User: The target is a domain of human obscurin: GSSAPRFLTRPKAFVVSVGKDATLSCQIVGNPTPQVSWEKDQQPVAAGARFRLAQDGDLYRLTILDLALGDSGQYVCRARNAIGEAFAAVGLQVDAEA

The starting antibody Fv is: VH: QVQLQESGPGLVKPSETLSLTCTVSGGSISSSKLLWGWIRQPPGKGLEWIGSIDYRGRTSYNPSLKSRVTISVDTSKNQFSLKMNSMTAADTAVYYCARQKRVLDPYIEGVFYYAFDYWGQGTLVTVSS VL: QSALTQPPSVSGAPGQRVAISCTGSSAYIGDDGYVHWYQQLPRTAPKLLIYGNDQRASGVPDRFSGSQSGTSASLVITGLQPEDEADYFCQSGETIGTPEVFGTGTKVTVL

This is the structural model for those sequences.
């Protein structure tokens, strides 16, 4: 039967050094299969040179390459289908390299 | 050693604004690994988180209080402050400021959480005519 | 259930063991959650006792220990002392942009 999207696991907060990569992930189920998008500071995150989006079954990933200090912030994974909408926030802190 | 001290009025009239300041001594407020929080405790009752702020001014608030709370930081004075509008008798409580320290998970690389590791002594705020 | 629930009180004689539970939904307590514990002696501010489920804060005697399993966390005091008579609060929250939540509190009475 139909069901609104829901998250199966809560994402953790991560700290990563400048110049490294980070992968944020969410596990999401729903029927019909949800559409999933990522945001940072209420702005859409689109695939590009430094931002890679991937899906593997019910796992949805955002990989951020070559991290800069400005990449720190709250990222939101949003899921939507005809029944409803859900979201989960993921924290990322980028530390300066020693 | 780090110490936190609340200051401000102990009596506020209904509908008026509470203004409290927390002065940090023995350590710098300016650190990317720390948050600075306000917590309150009505007499004889439990603890309620009001909100937290980092040294750059980024805030998080208790959703039930968010519409009337503002937390600010002044790094030049090593202080952070609480402003709460539209006070009622239900807001009578001891108000604490506290430091939250970033702690790394010992097993999962890069994962962290915060814990309130230093608290001020608290200041009683009474809301009464 | 959206809050952290603790028993209102527990008691024990000096030298005995007491345990305080902290239960909530998997959003607050679970394999991904971190539970902290605070001791509040009468008329004083809370003091960090246990953090990250099971790590003792500096200066905390080893008779205090914490654990987490499923949607429950526990604070155990062995060798109960008169000075352990206090209120104890669990606390959980995410790191950025989510509410910090304190448990309902437990009064420990030393008989």
């Amino acid at each position: 039967g139909s069901s609104a999207p829901r998250f199966l696991t809560r994402p953790k907060a991560f700290v990563v050094s400048v110049g490294k990569d980070a992968t944020l992930s969410c596990q999401i189920v729903g029927n019909p299969t949800p559409q999933v998008s990522w945001e940072k500071d209420q702005q859409p995150v689109a695939a590009g040179a430094r931002f890679r989006l991937a899906q593997d079954g019910d796992l949805y990933r955002l990989t951020i390459l070559d991290l800069a200090l400005g990449d720190s912030g709250q990222y939101v994974c949003r899921a939507r289908n005809a029944i409803g909408e859900a979201f989960a926030a993921v924290g990322l802190q980028v530390d300066a390299e020693a | 050693q780090v110490q936190l001290q609340e200051s401000g009025p102990g009596l506020v009239k209904p509908s008026e604004t509470l203004s409290l300041t927390c002065t940090v001594s023995g350590g710098s407020i300016s650190s990317s690994k720390l948050l600075w929080g306000w917590i309150r405790q009505p007499p004889g009752k439990g603890l309620e988180w009001i909100g937290s702020i980092d040294y750059r001014g980024r805030t998080s608030y208790n959703p039930s209080l968010k519409s009337r709370v503002t937390i600010s930081v002044d790094t030049s004075k090593n202080q952070f402050s609480l402003k709460m509008n539209s006070m009622t008798a239900a807001d009578t409580a001891v108000y604490y400021c506290a430091r939250q320290k970033r702690v790394l998970d010992p097993y999962i690389e890069g994962v962290f959480y915060y814990a309130f590791d230093y608290w001020g002594q608290g200041t009683l705020v009474t809301v009464s005519s | 259930q959206s809050a952290l629930t603790q028993p209102p009180s527990v008691s024990g004689a000096p030298g005995q063991r007491v345990a305080i539970s902290c239960t909530g939904s998997s959003a607050y307590i679970g394999d991904d959650g971190y539970v902290h514990w605070y001791q509040q002696l009468p008329r004083t501010a809370p003091k960090l006792l246990i953090y990250g489920n099971d790590q003792r804060a500096s200066g905390v005697p080893d008779r205090f220990s914490g654990s987490q399993s499923g949607t429950s966390a526990s604070l155990v005091i062995t060798g109960l002392q008169p000075e352990d008579e206090a209120d104890y609060f669990c606390q959980s929250g995410e790191t950025i942009g989510t509410p910090e939540v304190f448990g309902t509190g437990t009064k420990v009475t030393v008989l």

Where do they meet?

Reply: Mainly along target strand residues F14, V15, G91, Q93 and D95, and loop residues R10, K12 and A13. Antibody residues carry H: or L:, numbered sequentially along each chain. Every structure and outcome here is a computed prediction, not a measurement.

In CDR-H3, H:G110 and H:F112 pair backbones with V15 and A13, while H:R102 forms a salt bridge with D95. On the light chain, L:D32 and L:E94 form salt bridges with K12 and R10, and L:I96 rests on G91.

User: The first step combines H:F112Q, L:D31W and L:D32W. Is this variant worse at binding?

Reply: Yes, it is predicted to be far worse, so the starting design remains the current lead. The mutations remove a ring lying against A13, F14, V15 and Q93, and the charge pairing L:D32 with K12. L:D31 has no stable contact to lose. The variant cannot be placed reliably, and no single mutation can be blamed.

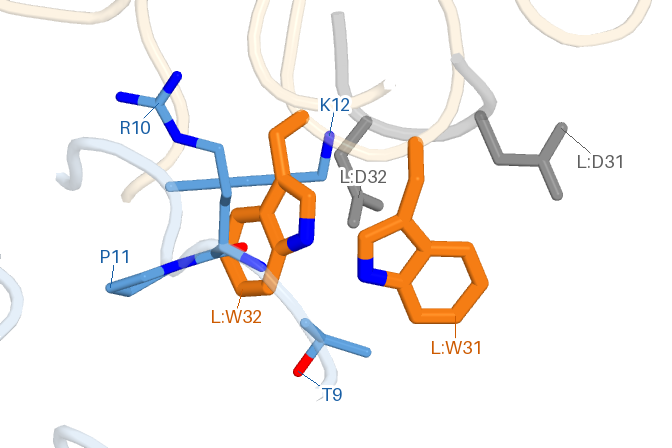
L:D31W and L:D32W are overlaid on the earlier pose near T9, R10, P11 and K12, with old side chains gray, new ones orange and target residues blue. Here and below, any dashes link polar atoms that lie close in one sampled model; the description keeps to bonds found in a majority of the models.

User: After H:G110N, does binding go down?

Reply: No, predicted binding goes up, making this the current lead. The backbone hydrogen bond with V15 persists, and the L:Y28 backbone gains one to R10. Asparagine is less flexible than glycine, so it may steady the loop against the strand.

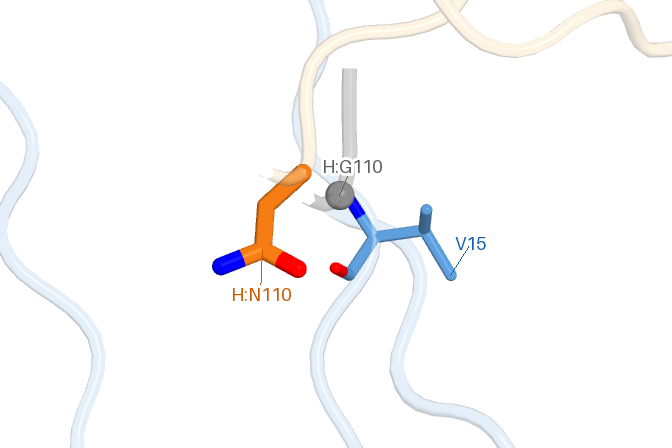
H:G110N is shown beside target V15.

User: Suppose someone swaps in L:G33A. Is that an upgrade?

Reply: No, the prediction is more of a wash, and the mutation is dropped. Either residue only grazes R10, and new packing of L:D32 against R10 brings no evident benefit.

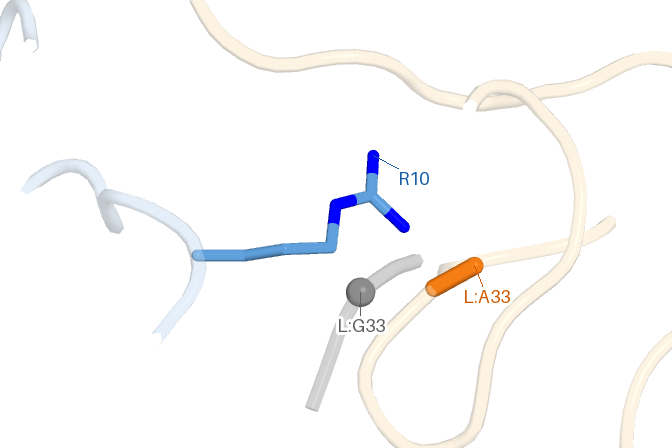
L:G33A is shown beside target R10.

User: Is a variant with L:Y28L, L:D32G and L:G97K predicted to bind more strongly?

Reply: No, it appears comparable and is not kept. Backbone hydrogen bonds from L:28 to R10 and L:32 to K12 survive, while L:97 loses a glancing touch on Q74. The L:D32 salt bridge and packing with K12 disappear, suggesting they are dispensable in this combination.

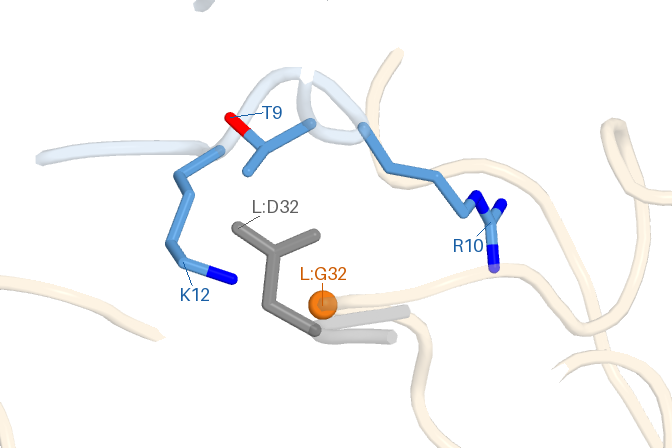
L:D32G appears with target T9, R10 and K12.

User: Should I expect H:L34Y with H:E109D to leave binding intact, or change it?

Reply: Expect it intact, with the current lead unchanged. Neither position engages the target consistently, before or after, although the L:Y28 bond to R10 is lost.

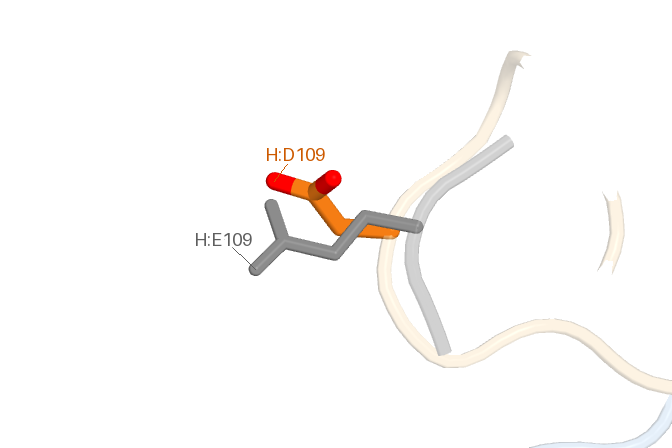
H:E109D has no target residue close enough to draw.

User: Is the H:Y55V, L:E94D and L:T98N variant worse than the current lead?

Reply: No, it is predicted to be better, and all three carry forward. L:E94, by now only brushing R10, becomes a shorter aspartate that sits against A13. L:N98 makes a faint new contact with A89, while H:55 stays uninvolved.

The pose also shifts. The L:D31 and L:G97 backbones gain hydrogen bonds to K12 and Q74, those of L:Y28 and L:D32 lose theirs to R10 and K12, and H:V111 leaves F14. The gain may reflect this overall reseating.

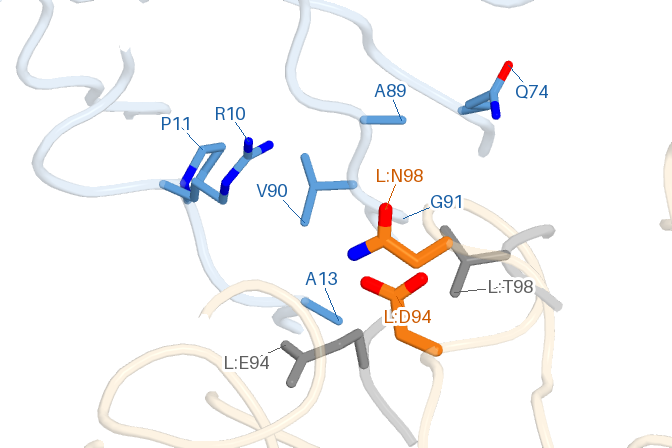
L:E94D and L:T98N are shown with target residues including R10, A13, Q74 and A89.

User: After the reversal H:N110G, does binding go down?

Reply: Yes, predicted binding falls, so asparagine stays. Both residues make the same backbone bond with V15, so contacts do not explain it, but the result again fits glycine leaving the loop too mobile.

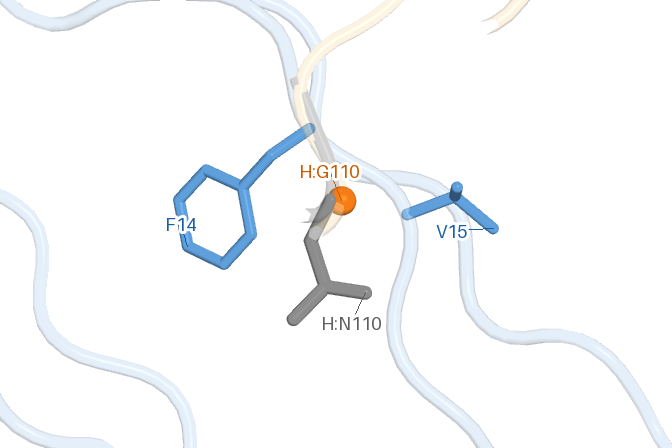
H:N110G appears with target F14 and V15.

User: Suppose H:N110G comes with H:V111E and L:G33A. Is that an upgrade?

Reply: No, it is a large predicted downgrade and is discarded. H:E111 still lies against K12 and adds a salt bridge, H:G110 keeps its V15 bond, and L:33 remains uninvolved. However, H:I108 comes off K12, and H:F112 loses its backbone bond with A13. A new charge pair apparently cannot offset a disturbed loop.

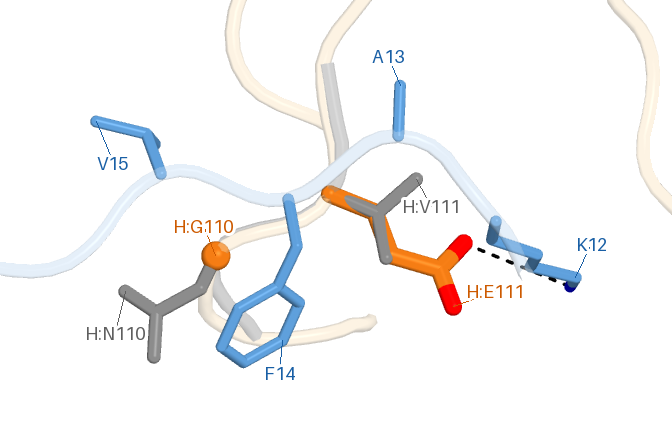
H:V111E and H:N110G are shown along target K12 through V15.

User: Is the L:G33E and L:E100P variant predicted to bind more strongly?

Reply: Yes, it is, and it becomes the current lead. Neither position holds a contact before or after, yet H:Y114 now packs against Q93 and L:N98 hydrogen-bonds to the A89 backbone. Losing a glycine and gaining a proline may stiffen the light-chain loops, though their contributions cannot be separated.

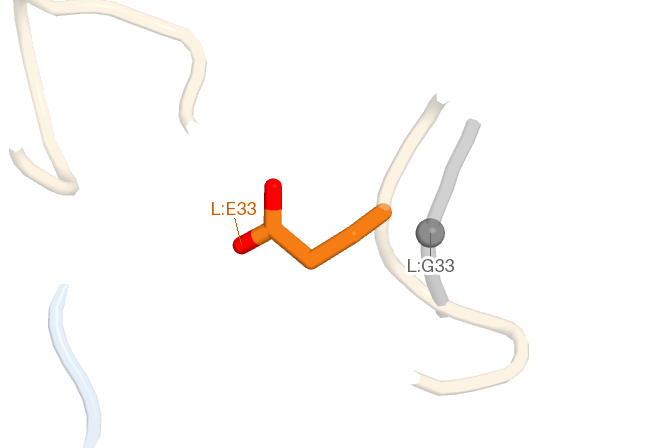
L:G33E is shown with no target residue in drawing range.

User: Should I expect H:D54S with H:R58K to leave binding intact?

Reply: Expect a change for the worse, so neither is kept. H:58 trades a light touch on S72 for a salt bridge with D41, and H:54 stays uninvolved. H:V111 regains F14, while L:D32 and L:D94 bond to the R10 and G91 backbones. These added contacts leave the decline unexplained.

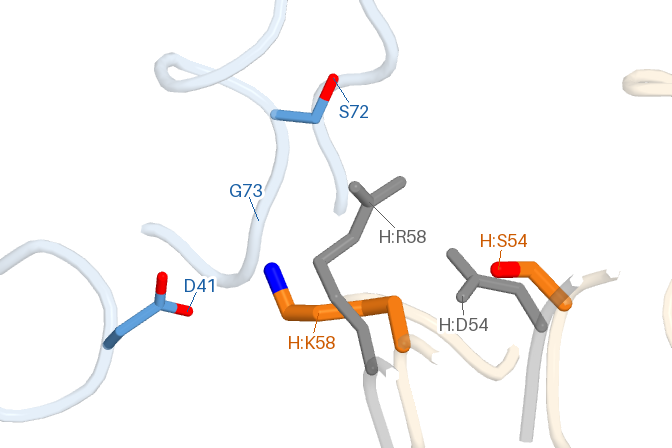
H:R58K and H:D54S appear with target D41, S72 and G73.

User: Is the H:R102W and H:F112Y variant worse at binding?

Reply: Yes, it is predicted to be far worse, with no dependable pose, and is dropped. H:R102 lies against V15, hydrogen-bonds to Q93 and pairs with D95, whose charge tryptophan cannot complement. Tyrosine adds a hydroxyl to a closely surrounded ring, where it may not fit. Either mutation could be responsible.

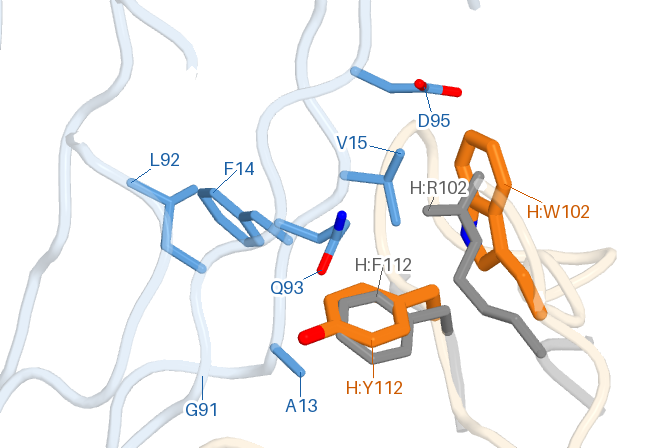
H:F112Y and H:R102W are shown with target residues including A13, F14, V15, Q93 and D95.

User: After H:E109D alone, does binding go down?

Reply: No, predicted binding stays level, and glutamate remains. Neither acid makes a lasting target contact, which probably makes the shortening unimportant.

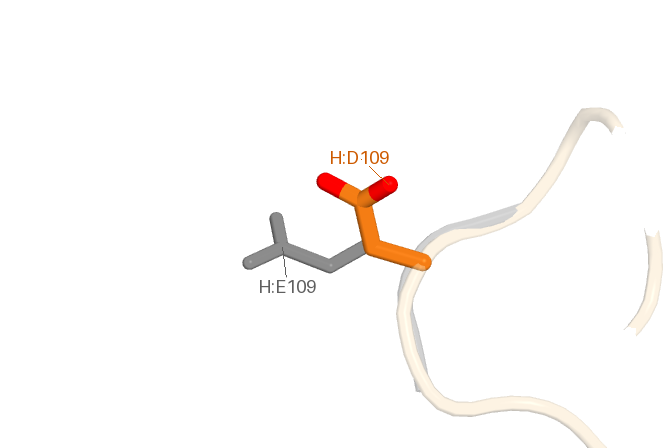
H:E109D is drawn without target residues, none being close enough.

User: Suppose someone swaps in L:Y28N. Is that an upgrade?

Reply: No, it is a predicted wash, and the current lead stands. L:Y28 has no regular target contact by this step, and asparagine creates none.

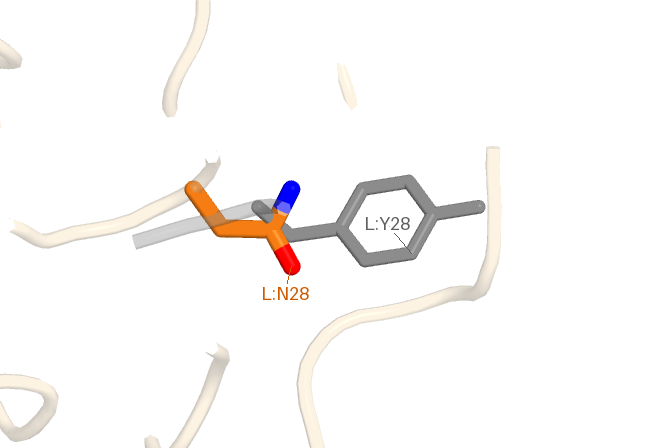
L:Y28N has no target residue near enough to show.

User: Is L:G97T predicted to bind more strongly?

Reply: No, it is predicted to bind far more weakly, so glycine stays. Threonine packs against A89 but loses the backbone bond to Q74, which passes to L:I96. Although L:E33 gains a salt bridge with R10, packing is lost between H:Y114 and Q93, L:D94 and A13, and L:I96 and G73. The branched side chain probably forces CDR-L3 to sit differently.

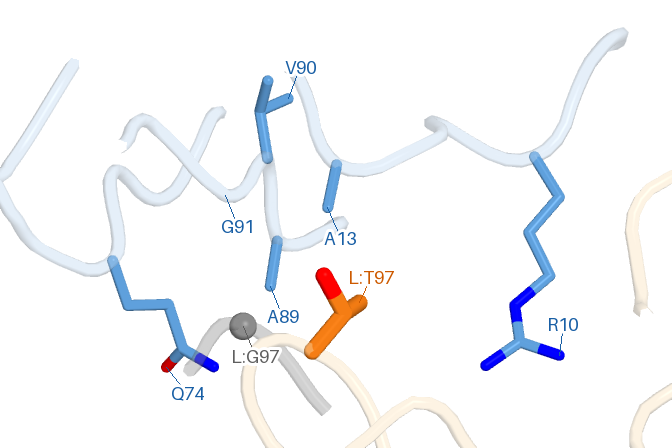
L:G97T appears with target residues including R10, A13, Q74 and A89.

User: Should I expect L:E33N, L:I96F and L:N98P to leave binding intact?

Reply: Expect a large change for the worse, so none is retained. L:F96 keeps G91, exchanges G73 for A13 and bonds to Q74 through its backbone. Proline cannot replace the L:N98 bond to A89, and L:33 stays uninvolved.

H:V111 gains F14 and L:D32 bonds to the R10 backbone, but the L:G97 bond to Q74 and the H:Y114 and L:D94 packing disappear. Extra bulk or a restricted backbone may displace the loop.

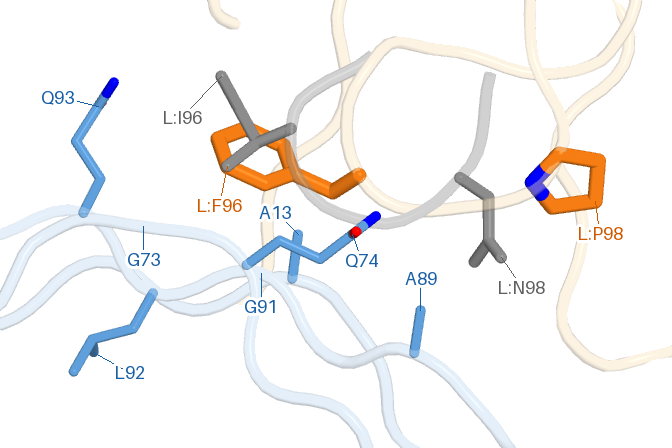
L:I96F and L:N98P are shown with target residues including A13, G73, Q74, A89 and G91.

User: Is H:N110G with L:I96P worse than the current lead?

Reply: Yes, it is predicted to be far worse and is discarded. H:G110 keeps its V15 bond, but L:P96 only skims the surface where isoleucine fits against G73 and G91. L:D32 again bonds to the R10 backbone, while the same L:G97, H:Y114 and L:D94 contacts vanish. Since H:N110G is unfavorable alone, proline may not account for the whole loss.

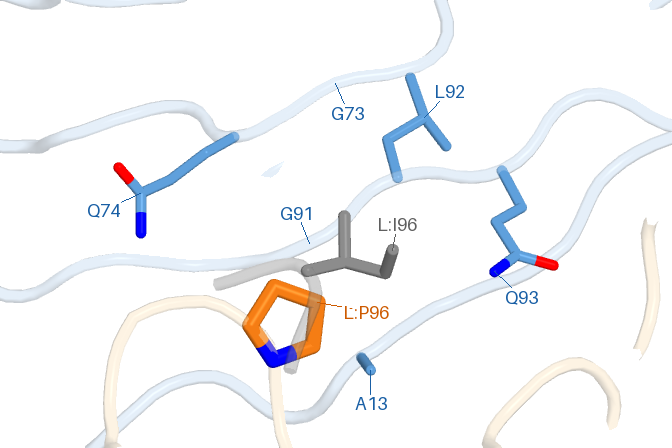
L:I96P appears with target residues including A13, G73, Q74 and G91.

User: Which design is best overall?

Reply: The one carrying H:Y55V, H:G110N, L:G33E, L:E94D, L:T98N and L:E100P: VH: QVQLQESGPGLVKPSETLSLTCTVSGGSISSSKLLWGWIRQPPGKGLEWIGSIDVRGRTSYNPSLKSRVTISVDTSKNQFSLKMNSMTAADTAVYYCARQKRVLDPYIENVFYYAFDYWGQGTLVTVSS VL: QSALTQPPSVSGAPGQRVAISCTGSSAYIGDDEYVHWYQQLPRTAPKLLIYGNDQRASGVPDRFSGSQSGTSASLVITGLQPEDEADYFCQSGDTIGNPPVFGTGTKVTVL

It is predicted to bind far better than the start, with a confidently modelled interface.

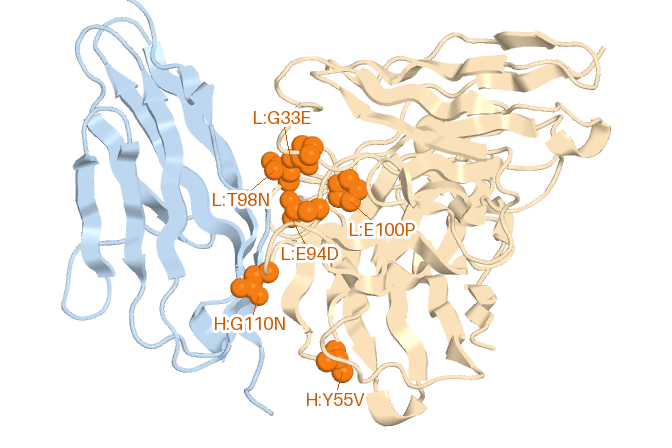
The final complex shows the target in pale blue, the binder in pale orange and the mutated side chains as orange spheres.

User: What does this target want from a binder?

Reply: The predictions favor a CDR-H3 that pairs backbones with A13 and V15, with asparagine over glycine at H:110, the only gain isolated to one mutation. Around that pairing, H:F112 supplies a nonpolar ring, H:R102 a positive charge for D95, and H:Y114 packing and a hydrogen bond for Q93. H:I108, H:V111 and L:Y34 pack around K12, while acidic L:D32 ends up paired with R10.

In CDR-L3, they favor short L:D94 against A13, aliphatic L:I96 over G73 and G91, glycine at L:97 for its backbone bond to Q74, and polar L:N98 reaching the A89 backbone.

They disfavor threonine at L:97 and the tested combinations that replace H:R102, H:V111, H:F112 or L:I96. Preserving the fit of these two loops appears to matter more than adding salt bridges.